The target is a DUF3850 domain-containing protein.

Target sequence: MQHDLKCHPNYFEALNDGSKTFECRYNDRDFKVGDELLLREYDSKQGYTARCIVMTVTYVLSEFIGLKDGYVILGVKHEPIDYF

Starting antibody Fv, numbered sequentially along each of VH and VL: VH: EVQLVESGGGLVQPGGSLRLSCAASGFDLSDHYMNWVRQAPGKGLEWVGEIFLFYRKPTTHYAESVKGRFTISRDDSKNSLYLQMNSLKTEDTAVYYCARLVPGYDGSDNDNDGSDPWGQGTTVTVSS VL: DIVMTQTPLSLSVTPGQPASISCKSSQSLVESDEFTDLNWVLQKPGQSPQRLIYEVSNRDSGVPDRFSGSGSGTDFTLKISRVEAEDVGVYYCMQDYEGYTFGQGTKLEIK

Folding the sequences together gives this model.
Amino acid sequence: MQHDLKCHPNYFEALNDGSKTFECRYNDRDFKVGDELLLREYDSKQGYTARCIVMTVTYVLSEFIGLKDGYVILGVKHEPIDYF
Amino acid sequence: EVQLVESGGGLVQPGGSLRLSCAASGFDLSDHYMNWVRQAPGKGLEWVGEIFLFYRKPTTHYAESVKGRFTISRDDSKNSLYLQMNSLKTEDTAVYYCARLVPGYDGSDNDNDGSDPWGQGTTVTVSS
Amino acid sequence: DIVMTQTPLSLSVTPGQPASISCKSSQSLVESDEFTDLNWVLQKPGQSPQRLIYEVSNRDSGVPDRFSGSGSGTDFTLKISRVEAEDVGVYYCMQDYEGYTFGQGTKLEIK
Repeated sequence: MQHDLKCHPNYFEALNDGSKTFECRYNDRDFKVGDELLLREYDSKQGYTARCIVMTVTYVLSEFIGLKDGYVILGVKHEPIDYF
Repeated sequence: EVQLVESGGGLVQPGGSLRLSCAASGFDLSDHYMNWVRQAPGKGLEWVGEIFLFYRKPTTHYAESVKGRFTISRDDSKNSLYLQMNSLKTEDTAVYYCARLVPGYDGSDNDNDGSDPWGQGTTVTVSS
Repeated sequence: DIVMTQTPLSLSVTPGQPASISCKSSQSLVESDEFTDLNWVLQKPGQSPQRLIYEVSNRDSGVPDRFSGSGSGTDFTLKISRVEAEDVGVYYCMQDYEGYTFGQGTKLEIK
């Protein structure tokens, strides 16, 4: 299943260059391993930049003492990019 | 000035097809998420679908009510957006708008273009 | 699918008086980056729709400051502090949390 999410520009850059390999999200979407995240870069003052990336959920950390209730940490990897 | 102009509406019988066009000026379609929205007579707004570029590849999403029957496409050389409607039903009767539904940032002026444009709409009537 | 429910569906207001429109979503519109995916759109009579407010409370360019949005989670409100004749039309809330869904609309009329 693909989930459509806003992503702050600084997190977007870190995910895009590979230095950030996780997402911390409220689990209203019931995220599962194998789901895709369509991350749309979004600035809260300026709106969408129209950049986006697709990440695959590889792990779901839930019920951890350090997490705020209802939140999960998602391990993510880049989705393979179709050649253009 | 930022502008969207729809065309191609008309009267068609159930089961028929129509192709709507949306010409954009004042901005590049390739820099934005673009949408089709419809409004049945006397009713509210209903999202139809979106198109955007993912690594220069057109990517589309559709409302469940039109999935498999409608196709959104673009022609960047004409800065134009299209809605191909097949297997039309009477419940598809509506005014169809192309629009930028959500705020967009182009990186130029922080006033941006001031508003998210919607076209004037083009009317599709599906009746026997 | 996320259902957006507006109340009232119709509103008659004396010029200069306040107006308030409620929008409820069937689930939270809050994302983990504290974005809240709720927008307001106005369709004036005989015109195309136009966005007024994005991300709950941010007025679009050119929108008068008598319009304000508020709310959190599932409950949102659009307020007009002093209704003017030019404010007539149908107001829609719209979510962009998962796909796009509009509320039923609230028709604002002048008494």

All structures and outcomes here are a model's predictions, unverified by measurement.

## Mutant 1: VL F35R

VL F35, in CDR-L1, lies against target K6, H8 and Y42. The F35R mutant should bind less tightly than the starting design, our reference, according to the model. No reliable bound structure emerges, but arginine plausibly sacrifices aromatic packing while bringing positive charge beside K6.

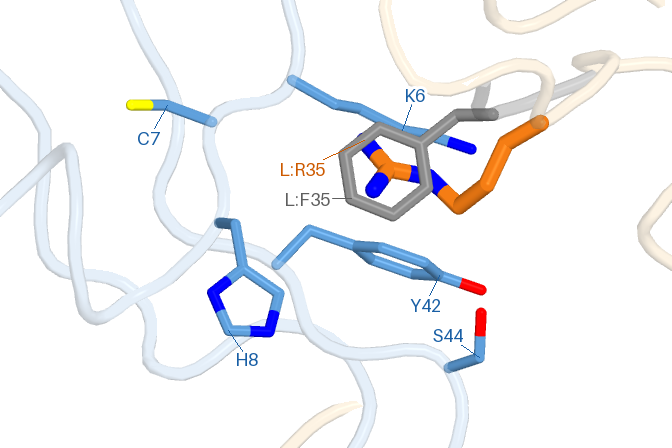
VL F35R near target K6, H8 and Y42, with the old side chain gray, the new one orange and target residues blue. Dashes in these pictures mark polar contacts in a single prediction; some don't hold up in repeat predictions, and the text doesn't count them.

## Mutant 2: VL S32F + VL F35N

The same phenylalanine becomes asparagine, while VL S32, which has no consistent target contact, becomes phenylalanine. This form is predicted to grip less tightly than the reference. Its placement is uncertain. Losing the ring at VL 35 may be responsible, although the pair cannot separate this from added bulk at VL 32.

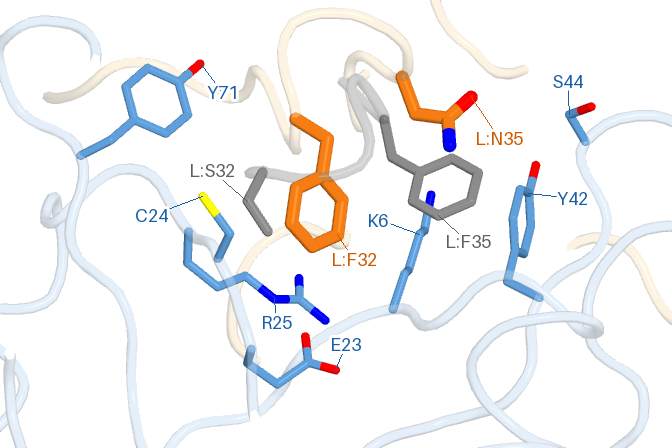
VL S32F + VL F35N near target K6, R25, Y42 and Y71.

## Mutant 3: VH Y105R

VH Y105, in CDR-H3, rests on target Q46 and T49 and shares a backbone hydrogen bond with Y48. By the model's reckoning, Y105R is about as good a binder as the reference, which stays unchanged. Arginine keeps the backbone bond and both touches and hydrogen-bonds to Q46. This perhaps offsets the lost T49 contact and a lost bond between VL E55 and target Y42.

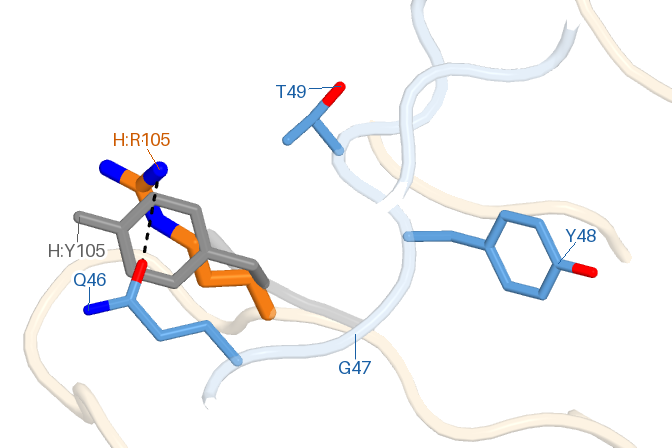
VH Y105R beside target Q46, Y48 and T49.

## Mutant 4: VL E55A

VL E55, in CDR-L2, packs against target Y42 and hydrogen-bonds to it. With E55A, computed affinity roughly matches the reference, and the substitution is not kept. Alanine only grazes Y42. New contacts may compensate: VL D33 forms a salt bridge with target K68, and VL N58 bonds to the backbone of target S44.

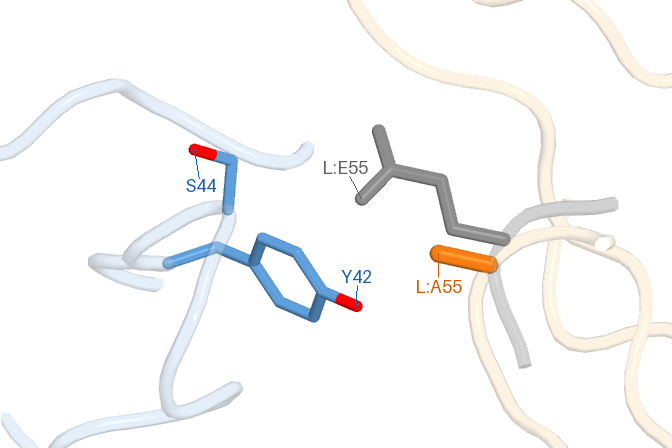
VL E55A beside target Y42 and S44.

## Mutant 5: VL Y97K

VL Y97, in CDR-L3, holds target R29 through packing and hydrogen bonds. Given Y97K, the mutant is expected to roughly equal the reference, which stands. Lysine forms a salt bridge with target D28 but lies against the positive R29, so attraction and repulsion may cancel. Elsewhere, VL V30 meets target Y26 and VL N58 bonds to S44, while VL E55 loses its bond to Y42.

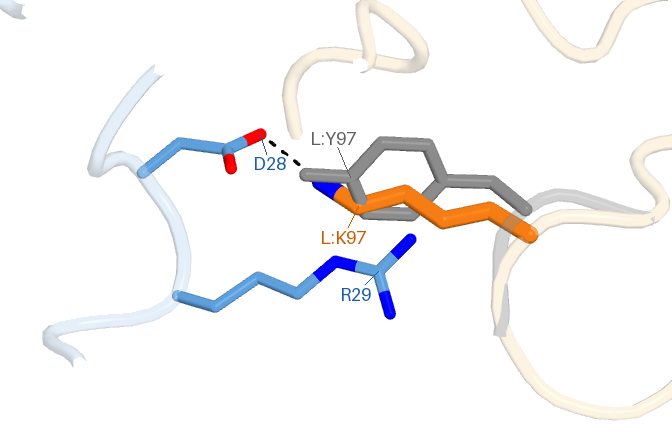
VL Y97K beside target D28 and R29.

## Mutant 6: VH E50W

VH E50, in CDR-H2, forms a salt bridge with target R40 while lying near the negative D4. Predicted binding after E50W is reduced. The model finds no dependable pose. Presumably, relieving repulsion from D4 does not repay losing the salt bridge and accommodating a bulky indole ring.

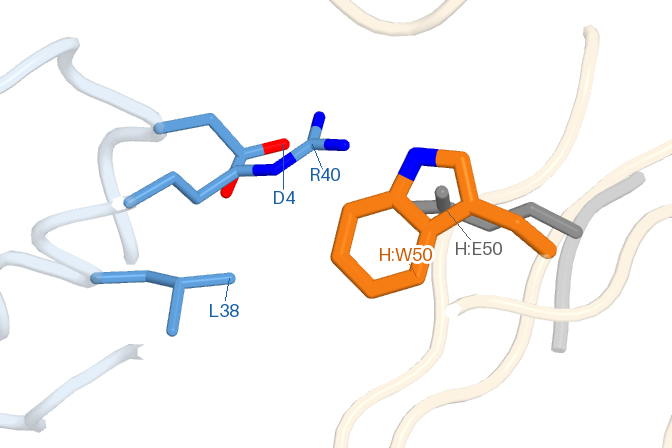
VH E50W near target D4, L38 and R40.

## Mutant 7: VH Y105S + VL D37Y

VH Y105 contacts target Q46, Y48 and T49, and VL D37, in CDR-L1, pairs with the charge of target K6. In the model, this mutant should bind less tightly than the reference. Its contacts cannot be assigned confidently. Losing the K6 salt bridge is a plausible cause, but serine's smaller packing surface could also matter.

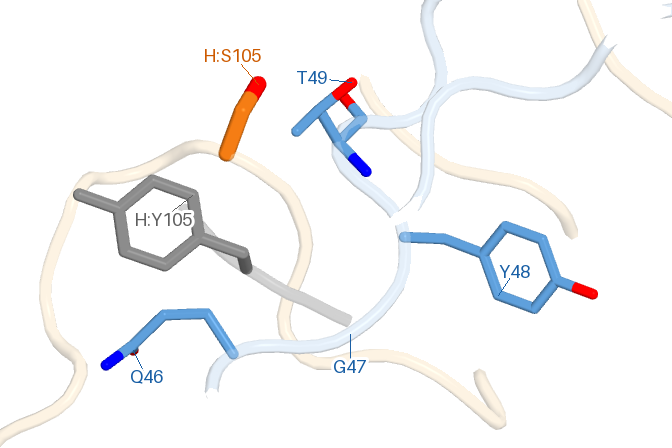
VH Y105S, laid onto the reference pose, beside target Q46, Y48 and T49.

## Mutant 8: VH P103G

VH P103, in CDR-H3, sits against target G47 and shares a backbone hydrogen bond with Y48. The P103G form is predicted to grip more tightly and becomes the reference. Glycine scarcely reaches Y48, and VL E55 loses its bond to target Y42. However, VH H61 now hydrogen-bonds to target R40, and VL Y54 packs against K45. Removing proline's backbone constraint may let the wider interface settle more favorably.

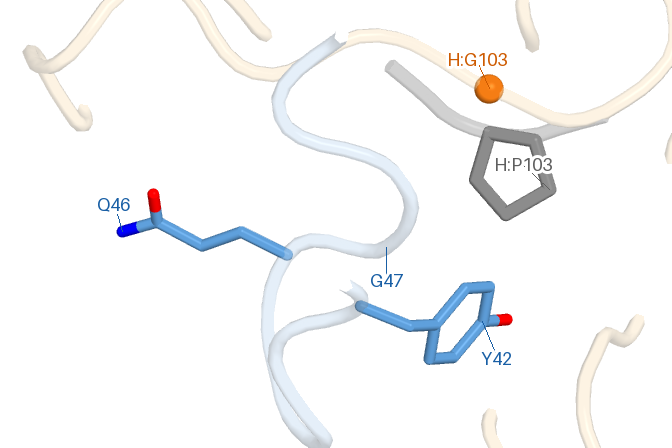
VH P103G near target Y42, Q46 and G47.

## Mutant 9: VL E31G

In the new reference, VL E31 of CDR-L1 packs against target L5 and K6, bonds to the K6 backbone and forms a salt bridge with R25. By the model's reckoning, E31G is a weaker binder. Glycine merely brushes target D28, and contacts elsewhere with C7, T49 and Y71 are lost. VL S32 gains bonds to target R25 and D28, apparently too little to replace glutamate's combination of reach and charge.

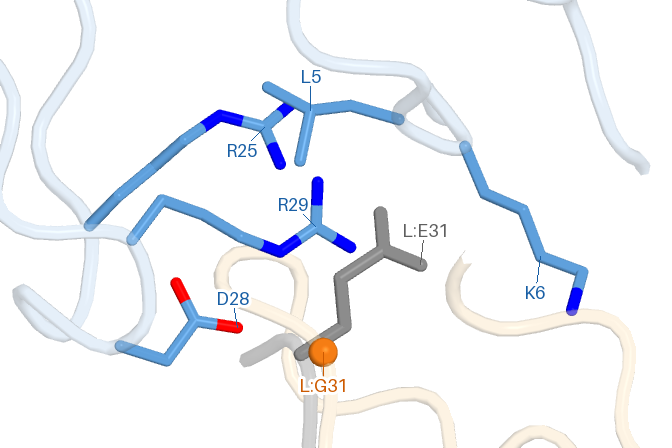
VL E31G near target L5, K6, R25 and D28.

## Mutant 10: VH V102Q + VL Y97K

VH V102, in CDR-H3, leans on target Y48, while VL Y97 now touches and hydrogen-bonds to target D28 and R29. With both substitutions, computed affinity increases, making this mutant the reference. Glutamine retains the Y48 packing, and lysine again pairs with D28 beside R29. VL V30 and the VL E31 backbone engage target Y26, although VL Y54 stops packing against K45. Y97K alone was neutral in an earlier background and V102Q is untested alone, so neither can take sole credit.

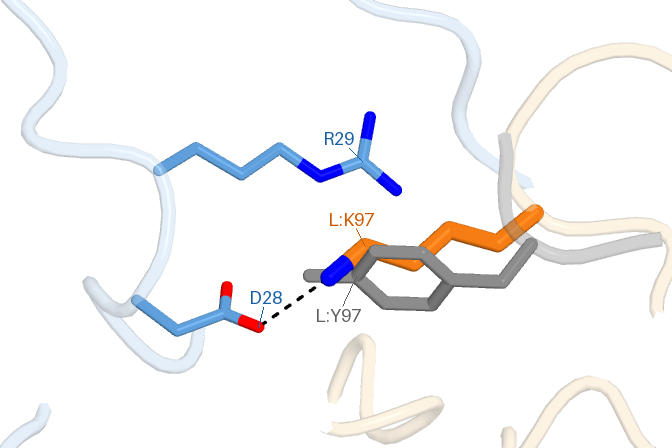
VL Y97K beside target D28 and R29.

## Mutant 11: VL Y54P

VL Y54, a framework residue adjoining CDR-L2, hydrogen-bonds to the backbone of target S44 and K45. Given Y54P, the mutant is expected to surpass the reference in binding, and it is carried forward. Proline makes only glancing contact with target Y42, but VL N58 bonds to the S44 backbone and VH Q102 gains a backbone bond with target Y48. The smaller residue may allow a better fit along this stretch of the target.

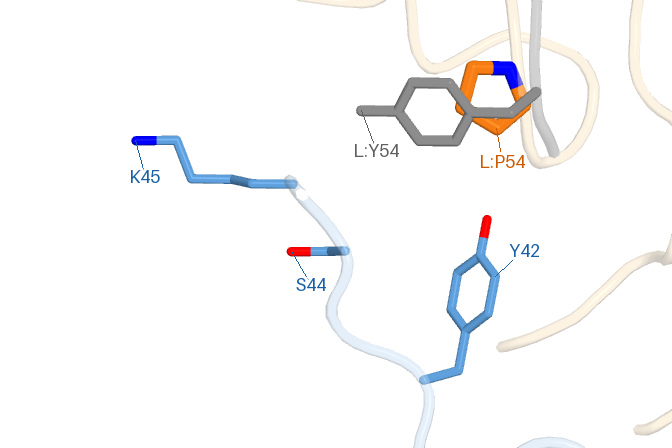
VL Y54P near target Y42, S44 and K45.

## Mutant 12: VH S108Y + VL S32V

VH S108, in CDR-H3, grazes target Q46, and VL S32 lightly touches target C24, R25, Y26 and Y71. Predicted binding after these substitutions is greatly reduced. Tyrosine finds no stable partner, while valine presses against R25. VL E55 regains its bond to target Y42, but VL V30 and VL E31 lose their hold on Y26, and VL D33 loses a salt bridge with K68. Branched valine may displace CDR-L1, though a contribution from the tyrosine cannot be excluded.

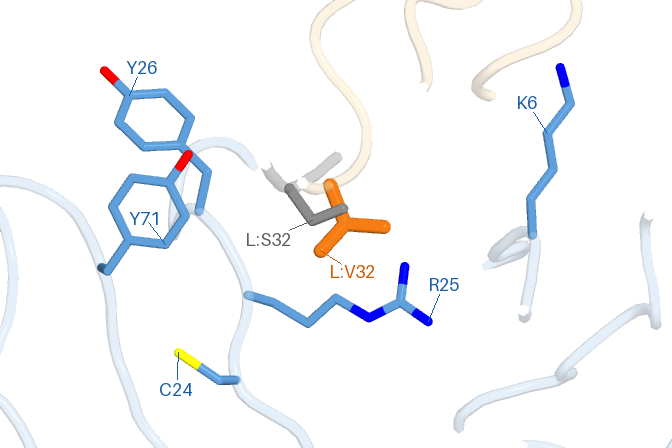
VL S32V near target C24, R25, Y26 and Y71.

## Mutant 13: VL E34G

VL E34, in CDR-L1, lies against target H8 and hydrogen-bonds to it. The E34G mutant should, by prediction, bind less tightly than the reference. Glycine hardly contacts H8, and no new contact compensates. The likely cost is a side chain that both covers the histidine ring and accepts its hydrogen bond.

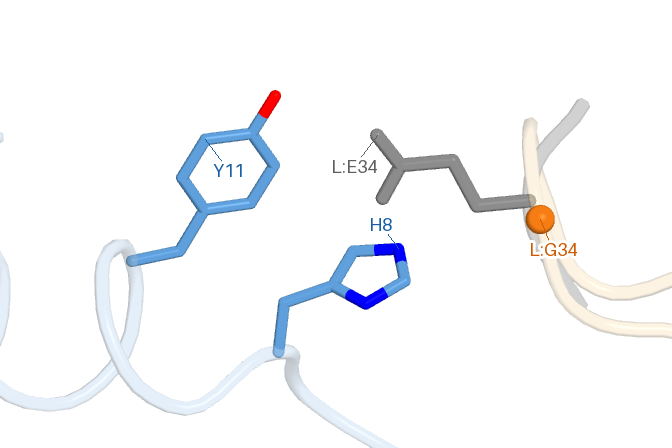
VL E34G beside target H8 and Y11.

## Mutant 14: VL F35N

VL F35 now nestles among target K6, C7, H8 and Y42. The F35N form grips less tightly than the reference in the model. Asparagine retains only the K6 contact, while VH N112 newly touches target Q46. Together with F35R, this suggests that the site prefers a broad aromatic surface to a polar or positive group.

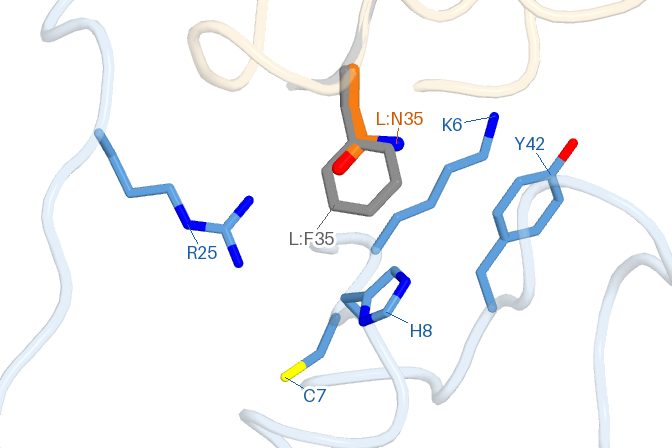
VL F35N among target K6, C7, H8 and Y42.

## Mutant 15: VH Y105R

VH Y105 now packs only against target Q46. By the model's reckoning, Y105R binds about as well as the reference, so tyrosine stays. Arginine preserves that contact, suggesting that either long side chain can supply it.

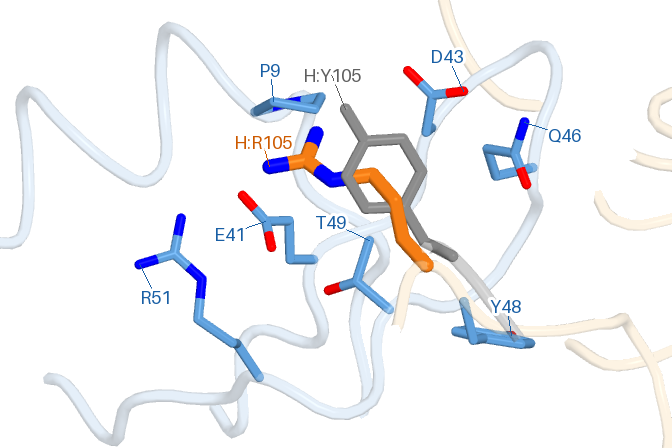
VH Y105R near target Q46, Y48 and T49.

## The final design

The best design carries VH V102Q + VH P103G + VL Y54P + VL Y97K. It is predicted to bind far better than the start, with moderate confidence in the modelled interface.

Final sequence: VH: EVQLVESGGGLVQPGGSLRLSCAASGFDLSDHYMNWVRQAPGKGLEWVGEIFLFYRKPTTHYAESVKGRFTISRDDSKNSLYLQMNSLKTEDTAVYYCARLQGGYDGSDNDNDGSDPWGQGTTVTVSS VL: DIVMTQTPLSLSVTPGQPASISCKSSQSLVESDEFTDLNWVLQKPGQSPQRLIPEVSNRDSGVPDRFSGSGSGTDFTLKISRVEAEDVGVYYCMQDKEGYTFGQGTKLEIK

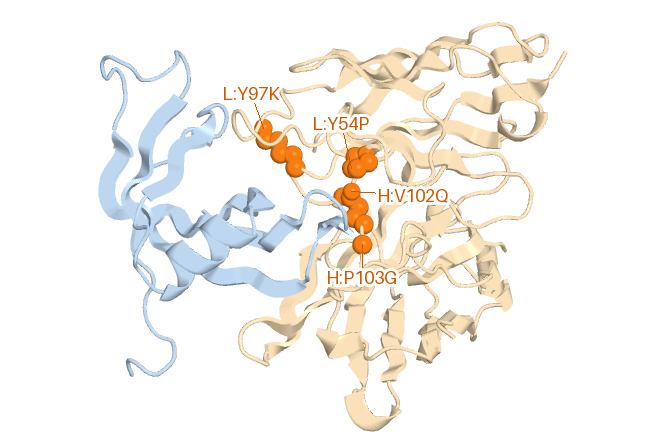
The final complex, with the target pale blue, the binder pale orange and side chains that differ from the start as orange spheres.

## What the target wants

The predictions favor acidic side chains facing the target's basic residues. VL D37, E55 and D96 surround target K6, although alanine was tolerated at VL 55 in the starting design. VL E31 pairs with target R25, VL D33 with K68 and VH E50 with R40, while VL E34 hydrogen-bonds to H8. Conversely, lysine at VL 97 can pair with target D28.

Aromatic rings supply much of the packing. VL F35 is favored against target K6, C7, H8 and Y42. VH Y33, F52 and F54 cover the target strands around R40 and C52, though these binder positions were never varied.

Along target S44 to Y48, the predictions seem to favor backbone fit over side-chain size, with glycine at VH 103, proline at VL 54 and a backbone bond from VH Q102. VH 105 accepts tyrosine or arginine. The predictions discourage trimming VL E31 or E34 to glycine, making VL 35 polar or positive, and putting tryptophan at VH 50. Larger residues at VL 32, VL 37 and VH 108 also warrant caution, though that evidence comes only from paired substitutions.